A protein surface that mixes greasy side chains with charged ones poses a chemical problem: a binder has to cover the first without stranding the second away from water. Here that surface belongs to a DNA-binding MarR family transcriptional regulator from the Terrabacteria group, and the binder is a nanobody.

Target: MAHPRWLDEEQQRTWRAYLAATRLVFERVERQMQSDSGMPQAYYEILVRLSEAPEHTLRMSLLATSSLSSRSRVSHAVARMEESGWIRRRSCPTDRRGQLAELTDEGMRVLREAAPGHATTVQEVLFDGLSPGQQAALLDVGEALVAHLSTGRTWPADDDSGSCPDDDAPGAEGCPDDSATG

Starting nanobody: EVKLVESGGGLVQPGGSLRLSCAASGGLVIYYDMGWYRQTPGKQRDLVADIYRAGALKYGDSVKGRFTISRDNTKNTVYLQMNSLKPEDTAVYYCARRSGGWGLGFRPGKTYWGQGTQVTVSS

This is the structural model for those sequences.
């Protein structure tokens, strides 16, 4: 950076409000998930990600990448969730170093039971405090930032060709460790 | 409002290539499971390719290795690159947006479809 572009007074006020608002919202959402469902918000988010995947299964590397988290954090969480019977891990059929995480029926049941309280909390801590015009502005700002920060991300990228391809055929090559199984 | 606009269809000889585009509005494509389906008269719509919001891909068996789905988040557009086209690929191709499973504490939502674009592969 050749010259720092310091925030002006209004930008500083905006940045401080954004930081405080997001921290307060996420703290309340985390507290509710712990208190009412007995799990960290991070586990809930993993359940959600898996429920939205084909056959409720993702490669561990993709689960980490899509949640912007480290492989070690995701692996630790998945191990705990596997102990609870919510997730089942298994080796990728064509790459023993690759692991798949699969949402179990019990994990899906836990997700379904937790979801109403989560949704209610989001309504209470975010939407109930905003006018319709503020909600529309929040949507507009959120989408602008997502687009801005997602620039140059065309998926799939050549550096990660996706999950193990065992969606329709057992024993397909799999995990995209780039081996020439084709 | 949700709007999906397909383009890029047409007439092509066997062995040729086409690229379909689906320009989306009413939400960013990264929020949803996006896909391409195709339909011949009198039949159900068949899966051609899905790109799930987490990045996982799924292809119909008859198109694996020949077709590639992708998305461009800057343009909010989903593509289907179709190579090595065969007469049996002749169909109307539809872009689809699906809400997926129980994400964000809600039930799976409505599927939205584009108007369709005709692909004809003449022998």
């Amino acid at each position: 950076m050749a010259h720092p572009r310091w925030l002006d007074e209004e930008q500083q006020r905006t940045w401080r409000a954004y930081l405080a608002a997001t921290r307060l919202v996420f703290e309340r959402v985390e507290r509710q998930m712990q208190s009412d469902s007995g799990m960290p918000q991070a586990y809930y988010e993993i359940l959600v990600r898996l429920s939205e995947a084909p056959e409720h299964t993702l490669r561990m590397s993709l689960l980490a990448t899509s949640s912007l988290s480290s492989r070690s954090r995701v692996s630790h969480a998945v191990a705990r969730m596997e102990e609870s019977g919510w997730i089942r891990r298994r080796s990728c059929p064509t790459d023993r170093r690759g692991q798949l995480a699969e949402l179990t029926d019990e994990g899906m049941r836990v997700l379904r039971e937790a979801a109403p309280g989560h949704a209610t909390t989001v309504q209470e801590v975010l939407f109930d405090g905003l006018s319709p015009g503020q909600q529309a502005a929040l949507l507009d700002v959120g989408e602008a930032l997502v687009a801005h920060l997602s620039t140059g991300r065309t998926w799939p990228a050549d550096d990660d060709s996706g999950s193990c391809p065992d969606d329709d055929a057992p024993g397909a090559e799999g995990c995209p460790d780039d081996s020439a199984t084709g | 409002e949700v709007k999906l606009v397909e383009s890029g269809g047409g007439l092509v000889q066997p062995g040729g290539s086409l690229r379909l585009s689906c320009a989306a509005s009413g939400g960013l494509v990264i929020y949803y499971d996006m896909g391409w389906y195709r339909q011949t008269p009198g039949k159900q719509r068949d899966l051609v390719a899905d790109i799930y919001r987490a990045g996982a891909l799924k292809y119909g068996d008859s198109v694996k290795g020949r077709f590639t789905i992708s998305r461009d988040n800057t343009k909010n557009t989903v593509y289907l690159q179709m190579n090595s086209l065969k007469p049996e690929d002749t169909a109307v191709y539809y872009c689809a947006r699906r809400s997926g499973g129980w994400g964000l504490g809600f039930r799976p939502g409505k599927t939205y479809w584009g108007q369709g674009t005709q692909v004809t592969v003449s022998s």

All structures and binding effects below are inferred by computation, not measured. Numbering runs sequentially along each chain, without an antibody scheme. Each mutant is made from the best design so far, called the template, and compared with it.

Problem 1. Binder Ser99, in CDR3, has no steady contact with the target. What's the binding verdict on S99D?

Solution. Favorable: predicted binding is stronger, and this mutant becomes the template. Asp99 makes no steady contact either, so the effect is probably indirect. The nanobody shifts, its Lys58 pairing with target Glu55, its Trp102 forming a backbone hydrogen bond to target Glu52, and its Leu104 meeting target His118. Binder Arg53 stops packing against Glu52.

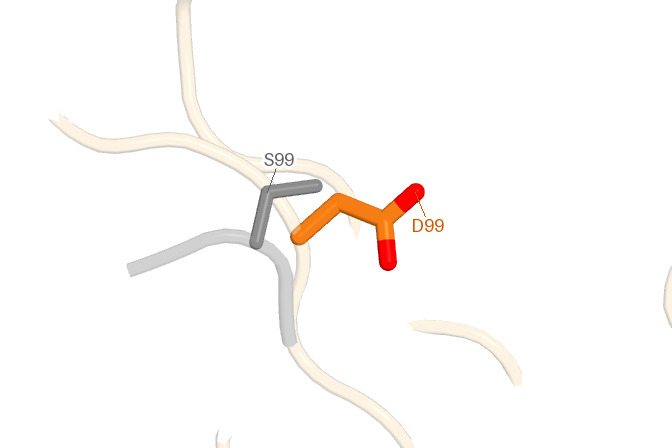
S99D, with the old side chain gray and the new one orange; target residues, blue in close-ups, are too distant to appear here. Throughout, dashed lines are the polar contacts of just the one model drawn; the text follows the consensus of the predictions, so the two can differ.

Problem 2. Binder Tyr31, in CDR1, rests against target Glu143. Is Y31F likely to make the binder stickier?

Solution. Yes, likely stickier, and the swap joins the template. Phe31 lies against target Val146 instead. Without its hydroxyl, the ring plausibly suits this nonpolar part of the helix better.

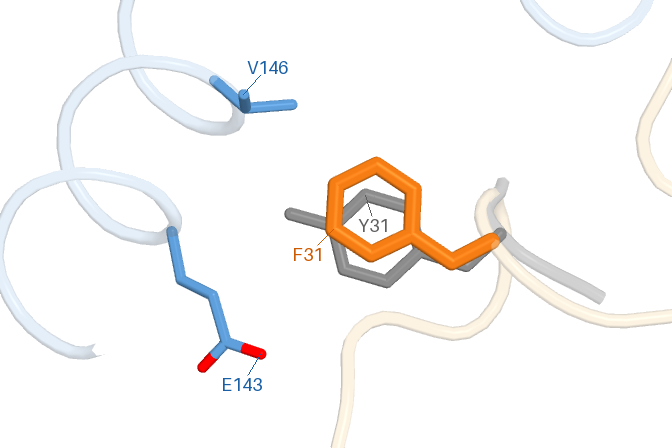
Y31F beside target Glu143 and Val146.

Problem 3. Binder Trp102, in CDR3, covers target Met108, Leu111 and Arg112. Would W102L be a gain or a loss for binding?

Solution. Neither one, by prediction, so the template keeps tryptophan. Leu102 only grazes target Arg112 and Ala115, but a shift brings binder Ile30 against target Pro156, which may compensate.

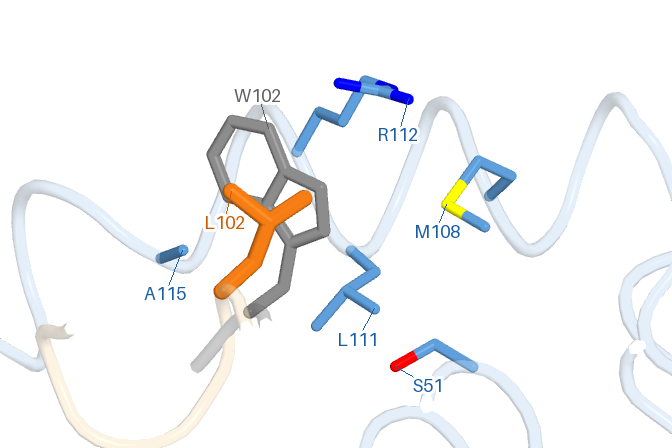
W102L with target Met108, Leu111, Arg112 and Ala115.

Problem 4. Binder Trp102 still covers that helix. Binder Asp33 brushes target Glu52, binder Gly103 makes a backbone hydrogen bond to target Tyr44, and binder Pro108 has no steady partner. D33E, W102L, G103P and P108G together: keep or toss?

Solution. Keep; modelled binding improves, and all four enter the template. In the shifted pose, Leu102 nestles among target Val48, Leu111 and Ala115, with a backbone hydrogen bond to Glu52. Pro103 grazes target Ala119, while Glu33 and Gly108 hold no steady contact. Binder Phe106 gains target Met108 and Arg112, although binder Arg53 nears the like-charged target Arg49. Leucine and phenylalanine may cover the hydrophobic patch better than tryptophan did, but no single swap can take the credit.

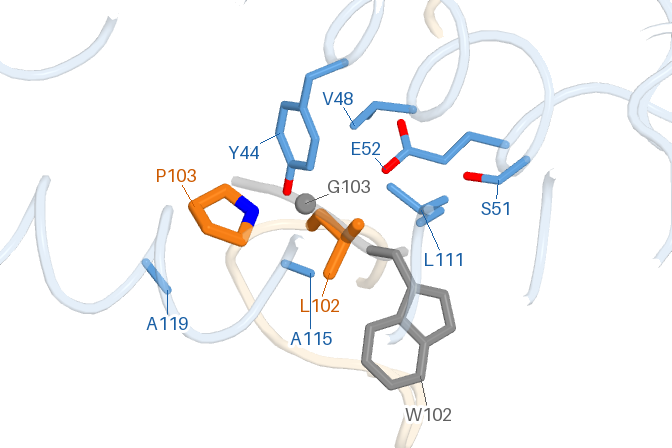
W102L and G103P with target Tyr44, Val48, Glu52, Leu111, Ala115 and Ala119.

Problem 5. Binder Gly27 grazes target Glu143, and binder Leu28 lies against Glu143 and Val146. The binder's Tyr59 has no steady target contact, and its Leu102 occupies the hydrophobic patch. The budget covers only mutants that improve binding. Does G27N, L28F, Y59D plus L102D qualify?

Solution. It doesn't; predicted binding falls sharply. No reliable pose emerges, so new contacts cannot be read. A carboxylate at 102 among nonpolar side chains is a reasonable suspect, though the other swaps may contribute.

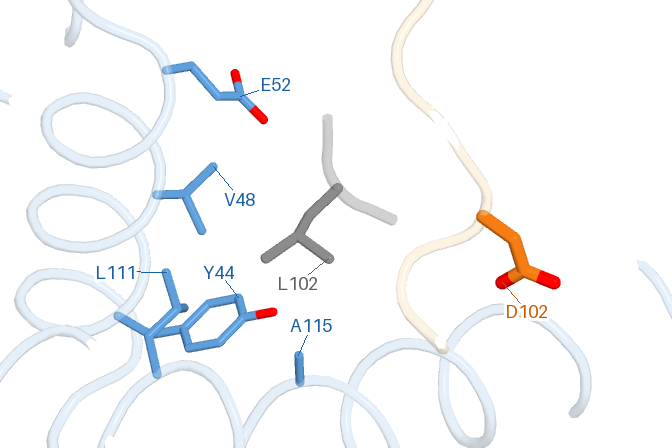
L102D laid onto the template's pose, near target Val48, Leu111 and Ala115.

Problem 6. Binder Tyr52, in CDR2, leans on target Pro54. What's the binding verdict on Y52H?

Solution. Unfavorable: computed binding is much weaker. Yet His52 touches target Glu52, Ala53 and Pro54 and hydrogen-bonds to the Glu52 backbone. These contacts don't explain the loss, though tyrosine's larger ring may be the better partner for proline.

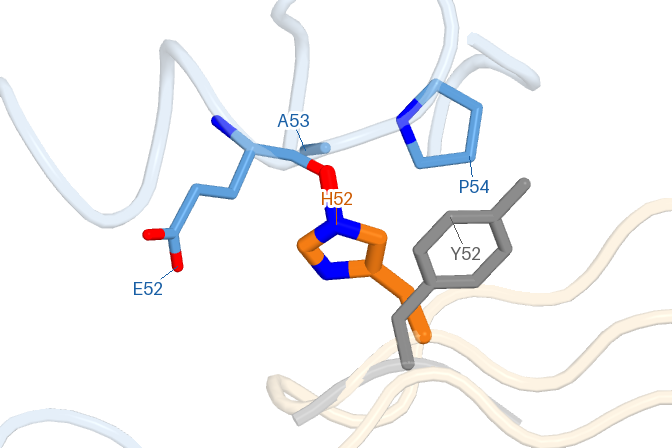
Y52H with target Glu52, Ala53 and Pro54.

Problem 7. In the binder's CDR2, Ile51 and Leu57 skim target Trp155 and Pro156 respectively, Ala54 sits against target Leu58, and Lys58 now lacks a steady partner. Are I51W, A54F, L57E and K58R together likely to make the binder stickier?

Solution. No, likely far less sticky. The mutant cannot be placed on the target with confidence. Two large rings might crowd CDR2's side of the interface, but the swaps cannot be separated here.

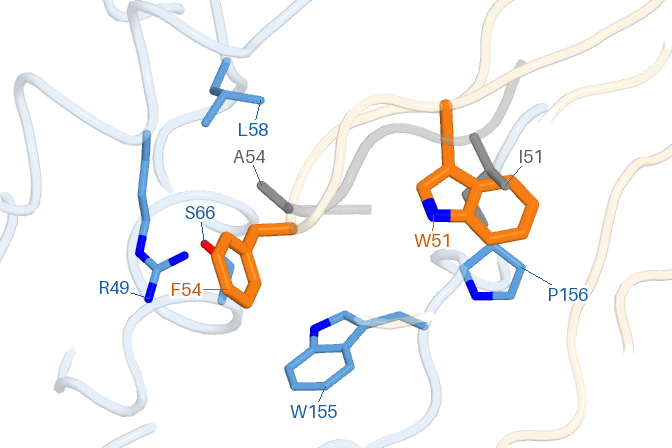
A54F and I51W overlaid on the template's pose, with target Arg49, Leu58, Ser66, Trp155 and Pro156.

Problem 8. Binder Leu28 meets target Glu143 and Val146, binder Ala54 meets target Leu58, and binder Gly101 brushes target Glu52. Binder Phe106 spans target Met108, Arg112 and Ala115. Would L28I, A54G, G101N and F106L together be a gain or a loss?

Solution. A large predicted loss. Ile28 keeps leucine's partners, Gly54 only skims target Leu62, Ser66 and Pro156, and neither Asn101 nor Leu106 holds a contact. As the pose moves, binder Leu102 loses target Val48, Leu111 and its bond to Glu52. The loosened CDR3 probably matters, whichever swap causes it.

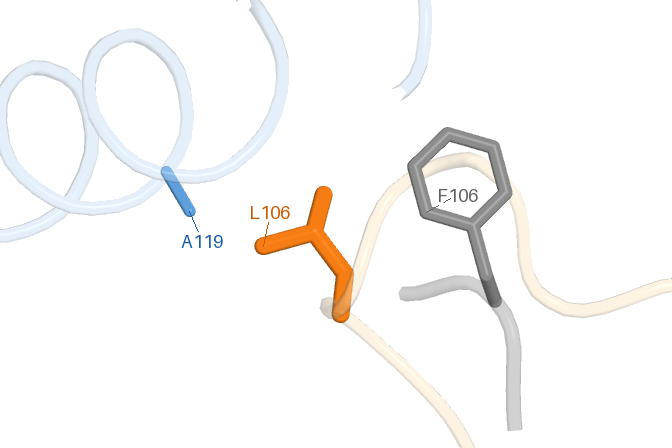
F106L near target Ala119, with the template laid onto the new pose.

Problem 9. Binder Ile51 makes only glancing contact with target Trp155. I51Y: keep or toss, binding-wise?

Solution. Toss; predicted binding worsens. Tyr51 merely brushes target Trp155, Ala157 and Asp158, while a shift pulls binder Leu102 from target Glu52, Leu111 and Ala115. The added bulk seems to trade good packing elsewhere for slight contacts here.

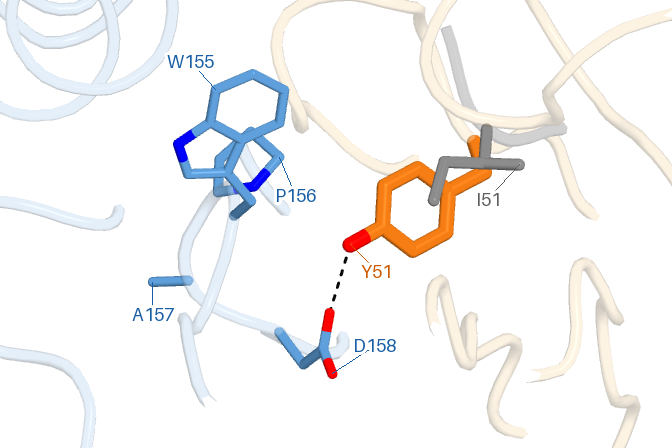
I51Y beside target Trp155, Pro156, Ala157 and Asp158.

Problem 10. The methyl group of binder Ala54 rests on target Leu58. With a budget only for better binders, does A54L qualify?

Solution. It doesn't; expected binding goes far down. Leu54 leaves Leu58 for target Arg49 and Ser66, suggesting that it is too big for alanine's niche. Binder Phe31 gains target Glu143 and binder Arg53 escapes target Arg49, but neither change rescues the mutant.

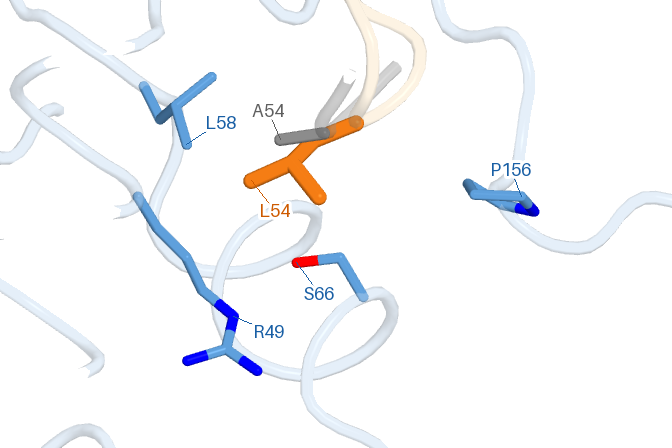
A54L among target Arg49, Leu58, Ser66 and Pro156.

Problem 11. Binder Leu28, in CDR1, lies along target Glu143 and Val146. What's the binding verdict on L28Y?

Solution. Unfavorable: much weaker binding is predicted. Tyr28 contacts target Glu143 and Ala147 and hydrogen-bonds to the Glu143 backbone, and binder Pro103 gains a backbone hydrogen bond to target Tyr44. However, binder Leu102 loses target Val48, Leu111 and Ala115. The new polar bonds apparently cannot repay that lost burial.

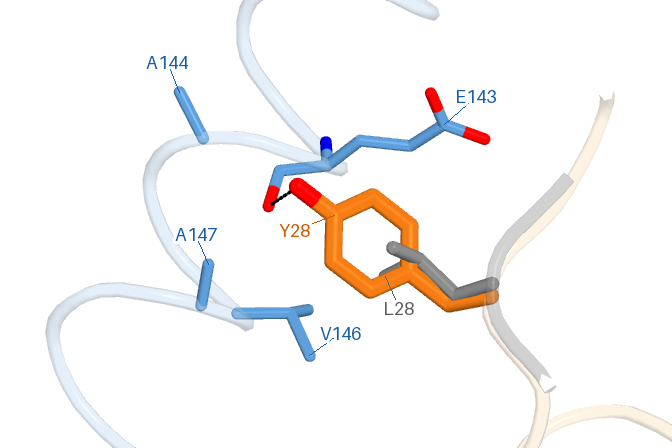
L28Y with target Glu143, Ala144, Val146 and Ala147.

Problem 12. Binder Arg53 forms a salt bridge with target Glu52, close to target Arg49. Binder Ala54 touches target Leu58, while binder Ile51 and Gly101 graze target Trp155 and Glu52 respectively. Are I51W, R53A, A54F and G101Y together likely to make the binder stickier?

Solution. No, likely much less sticky. In a shifted pose, Trp51 meets target Thr154 and hydrogen-bonds to the Trp155 backbone, and Phe54 lies against target Arg49 and Ser66. Target Glu52 gains a backbone hydrogen bond from binder Tyr101 and contact with binder Tyr52. Binder Ala53 has no steady partner, and binder Phe106 loses target Ala115. The missing salt bridge and the bulk at 54 are both plausible causes.

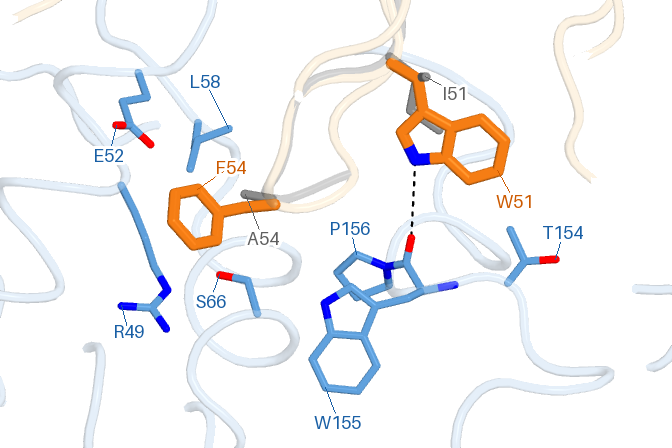
A54F and I51W with target Arg49, Leu58, Ser66, Thr154 and Trp155.

Problem 13. Binder Gly55, in CDR2, lightly touches target Leu62, Trp155 and Ala157. Would G55E be a gain or a loss?

Solution. A heavy loss, as modelled. The new glutamate presses on target Leu62 and the nanobody moves. Binder Tyr52 trades target Pro54 for Arg49, binder Arg53 trades its salt bridge for contact with target Ser66, and binder Ala54 leaves target Leu58. There seems to be no room for glutamate without displacing the loop.

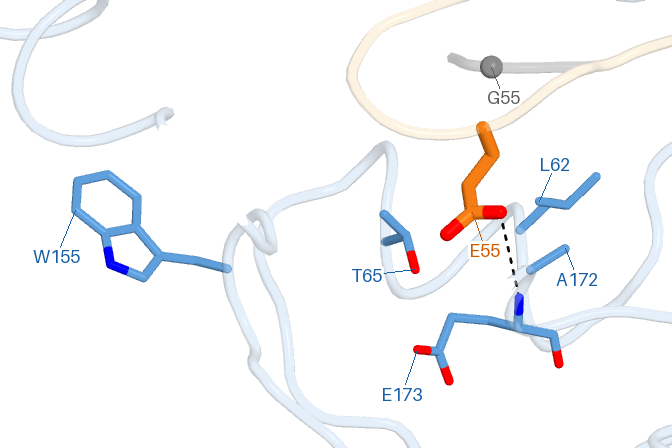
G55E near target Leu62, Thr65 and Trp155.

Problem 14. Binder Arg53 pairs with target Glu52 but also sits near the positive target Arg49. R53L: keep or toss?

Solution. Toss; computed binding worsens greatly. Leu53 hardly reaches Glu52, and the pose shifts. Binder Pro103 gains a backbone hydrogen bond to target Tyr44, but binder Leu102 loses target Val48, Glu52 and Leu111. The salt bridge probably helps position the nanobody, outweighing the nearby repulsion.

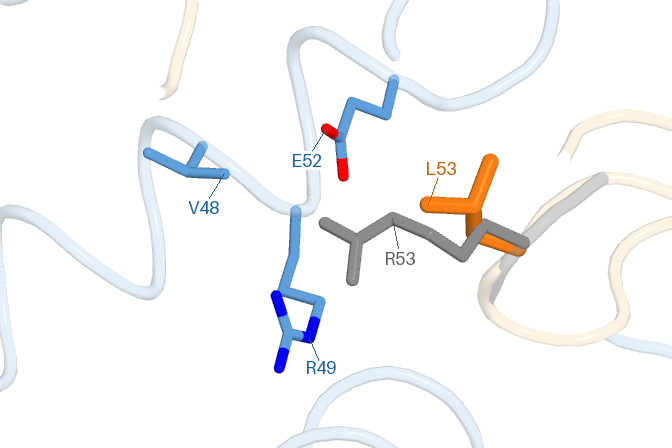
R53L with target Val48, Arg49 and Glu52.

Problem 15. Binder Tyr59, at the end of CDR2, makes no lasting contact with the target. If only improved binding earns a place in the budget, does Y59G qualify?

Solution. It doesn't; predicted binding drops steeply, and no dependable pose is found. Target contacts offer no explanation. The ring may support the nanobody's own fold, which a flexible glycine would do poorly.

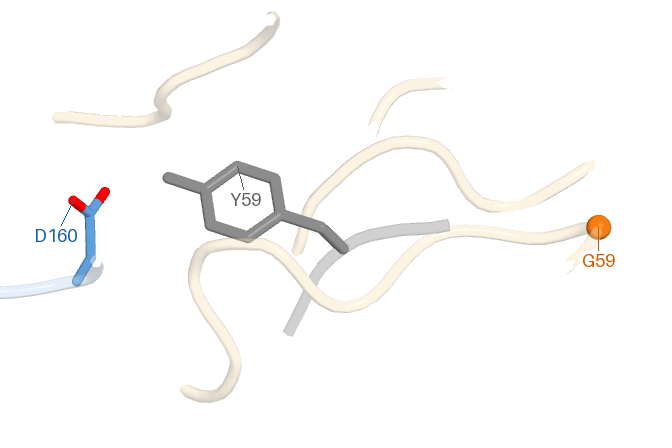
Y59G laid onto the template's pose, near target Asp160.

Problem 16. Binder Phe31 touches target Val146, and binder Phe106 covers target Met108, Arg112 and Ala115. Binder Gly101 skims target Glu52, while binder Tyr59 has no steady partner. What's the binding verdict on F31W, Y59F, G101S and F106W together?

Solution. Unfavorable: weaker predicted binding. The pose shifts, and Trp31 meets target Leu139 and Glu143, while Phe59, Ser101 and Trp106 make no steady contact. Binder Leu102 again loses target Val48, Glu52 and Leu111. Even these fairly conservative swaps appear to unseat CDR3, though none can be singled out.

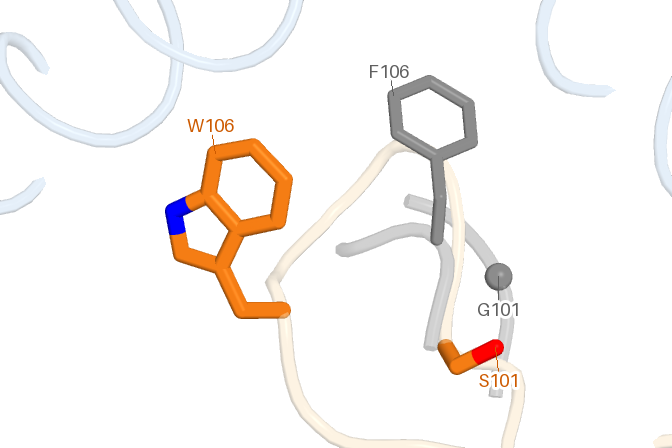
F106W and G101S, with the template laid onto the new pose and no target residue near enough to draw.

The best design is the mutant from Problem 4, which carries Y31F, D33E, S99D, W102L, G103P and P108G and is predicted to bind far better than the start, with a confidently modelled interface.

Final nanobody: EVKLVESGGGLVQPGGSLRLSCAASGGLVIFYEMGWYRQTPGKQRDLVADIYRAGALKYGDSVKGRFTISRDNTKNTVYLQMNSLKPEDTAVYYCARRDGGLPLGFRGGKTYWGQGTQVTVSS

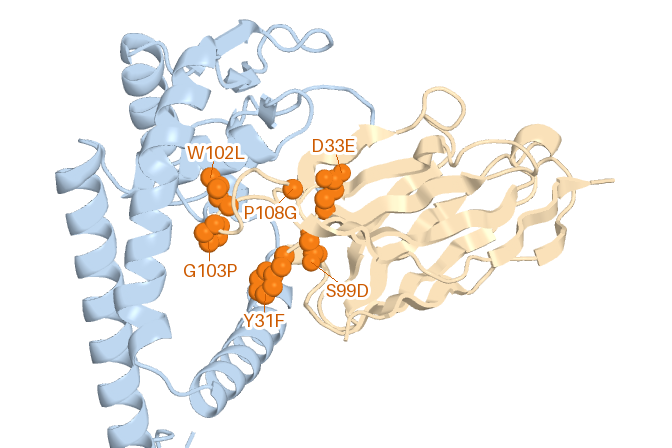
The final complex, with the target pale blue, the binder pale orange and side chains that differ from the start as orange spheres.

The predictions favor a binder that covers this target's nonpolar patches with closely fitting side chains. In CDR3, that means Leu102 against target Val48, Leu111 and Ala115, with its backbone bond to Glu52, and Phe106 across target Met108, Arg112 and Ala115. In CDR1, they favor aliphatic Leu28 and a plain aromatic ring at 31, both beside target Val146.

In CDR2, they favor tyrosine at 52 against target Pro54, arginine at 53 to pair with target Glu52, and small residues next: alanine at 54 and glycine at 55. Binder Tyr59 is worth retaining despite its lack of target contact. They disfavor extra bulk at binder positions 28, 51, 54 and 55, removal of the salt bridge, and new contacts that come at the cost of CDR3's hydrophobic packing.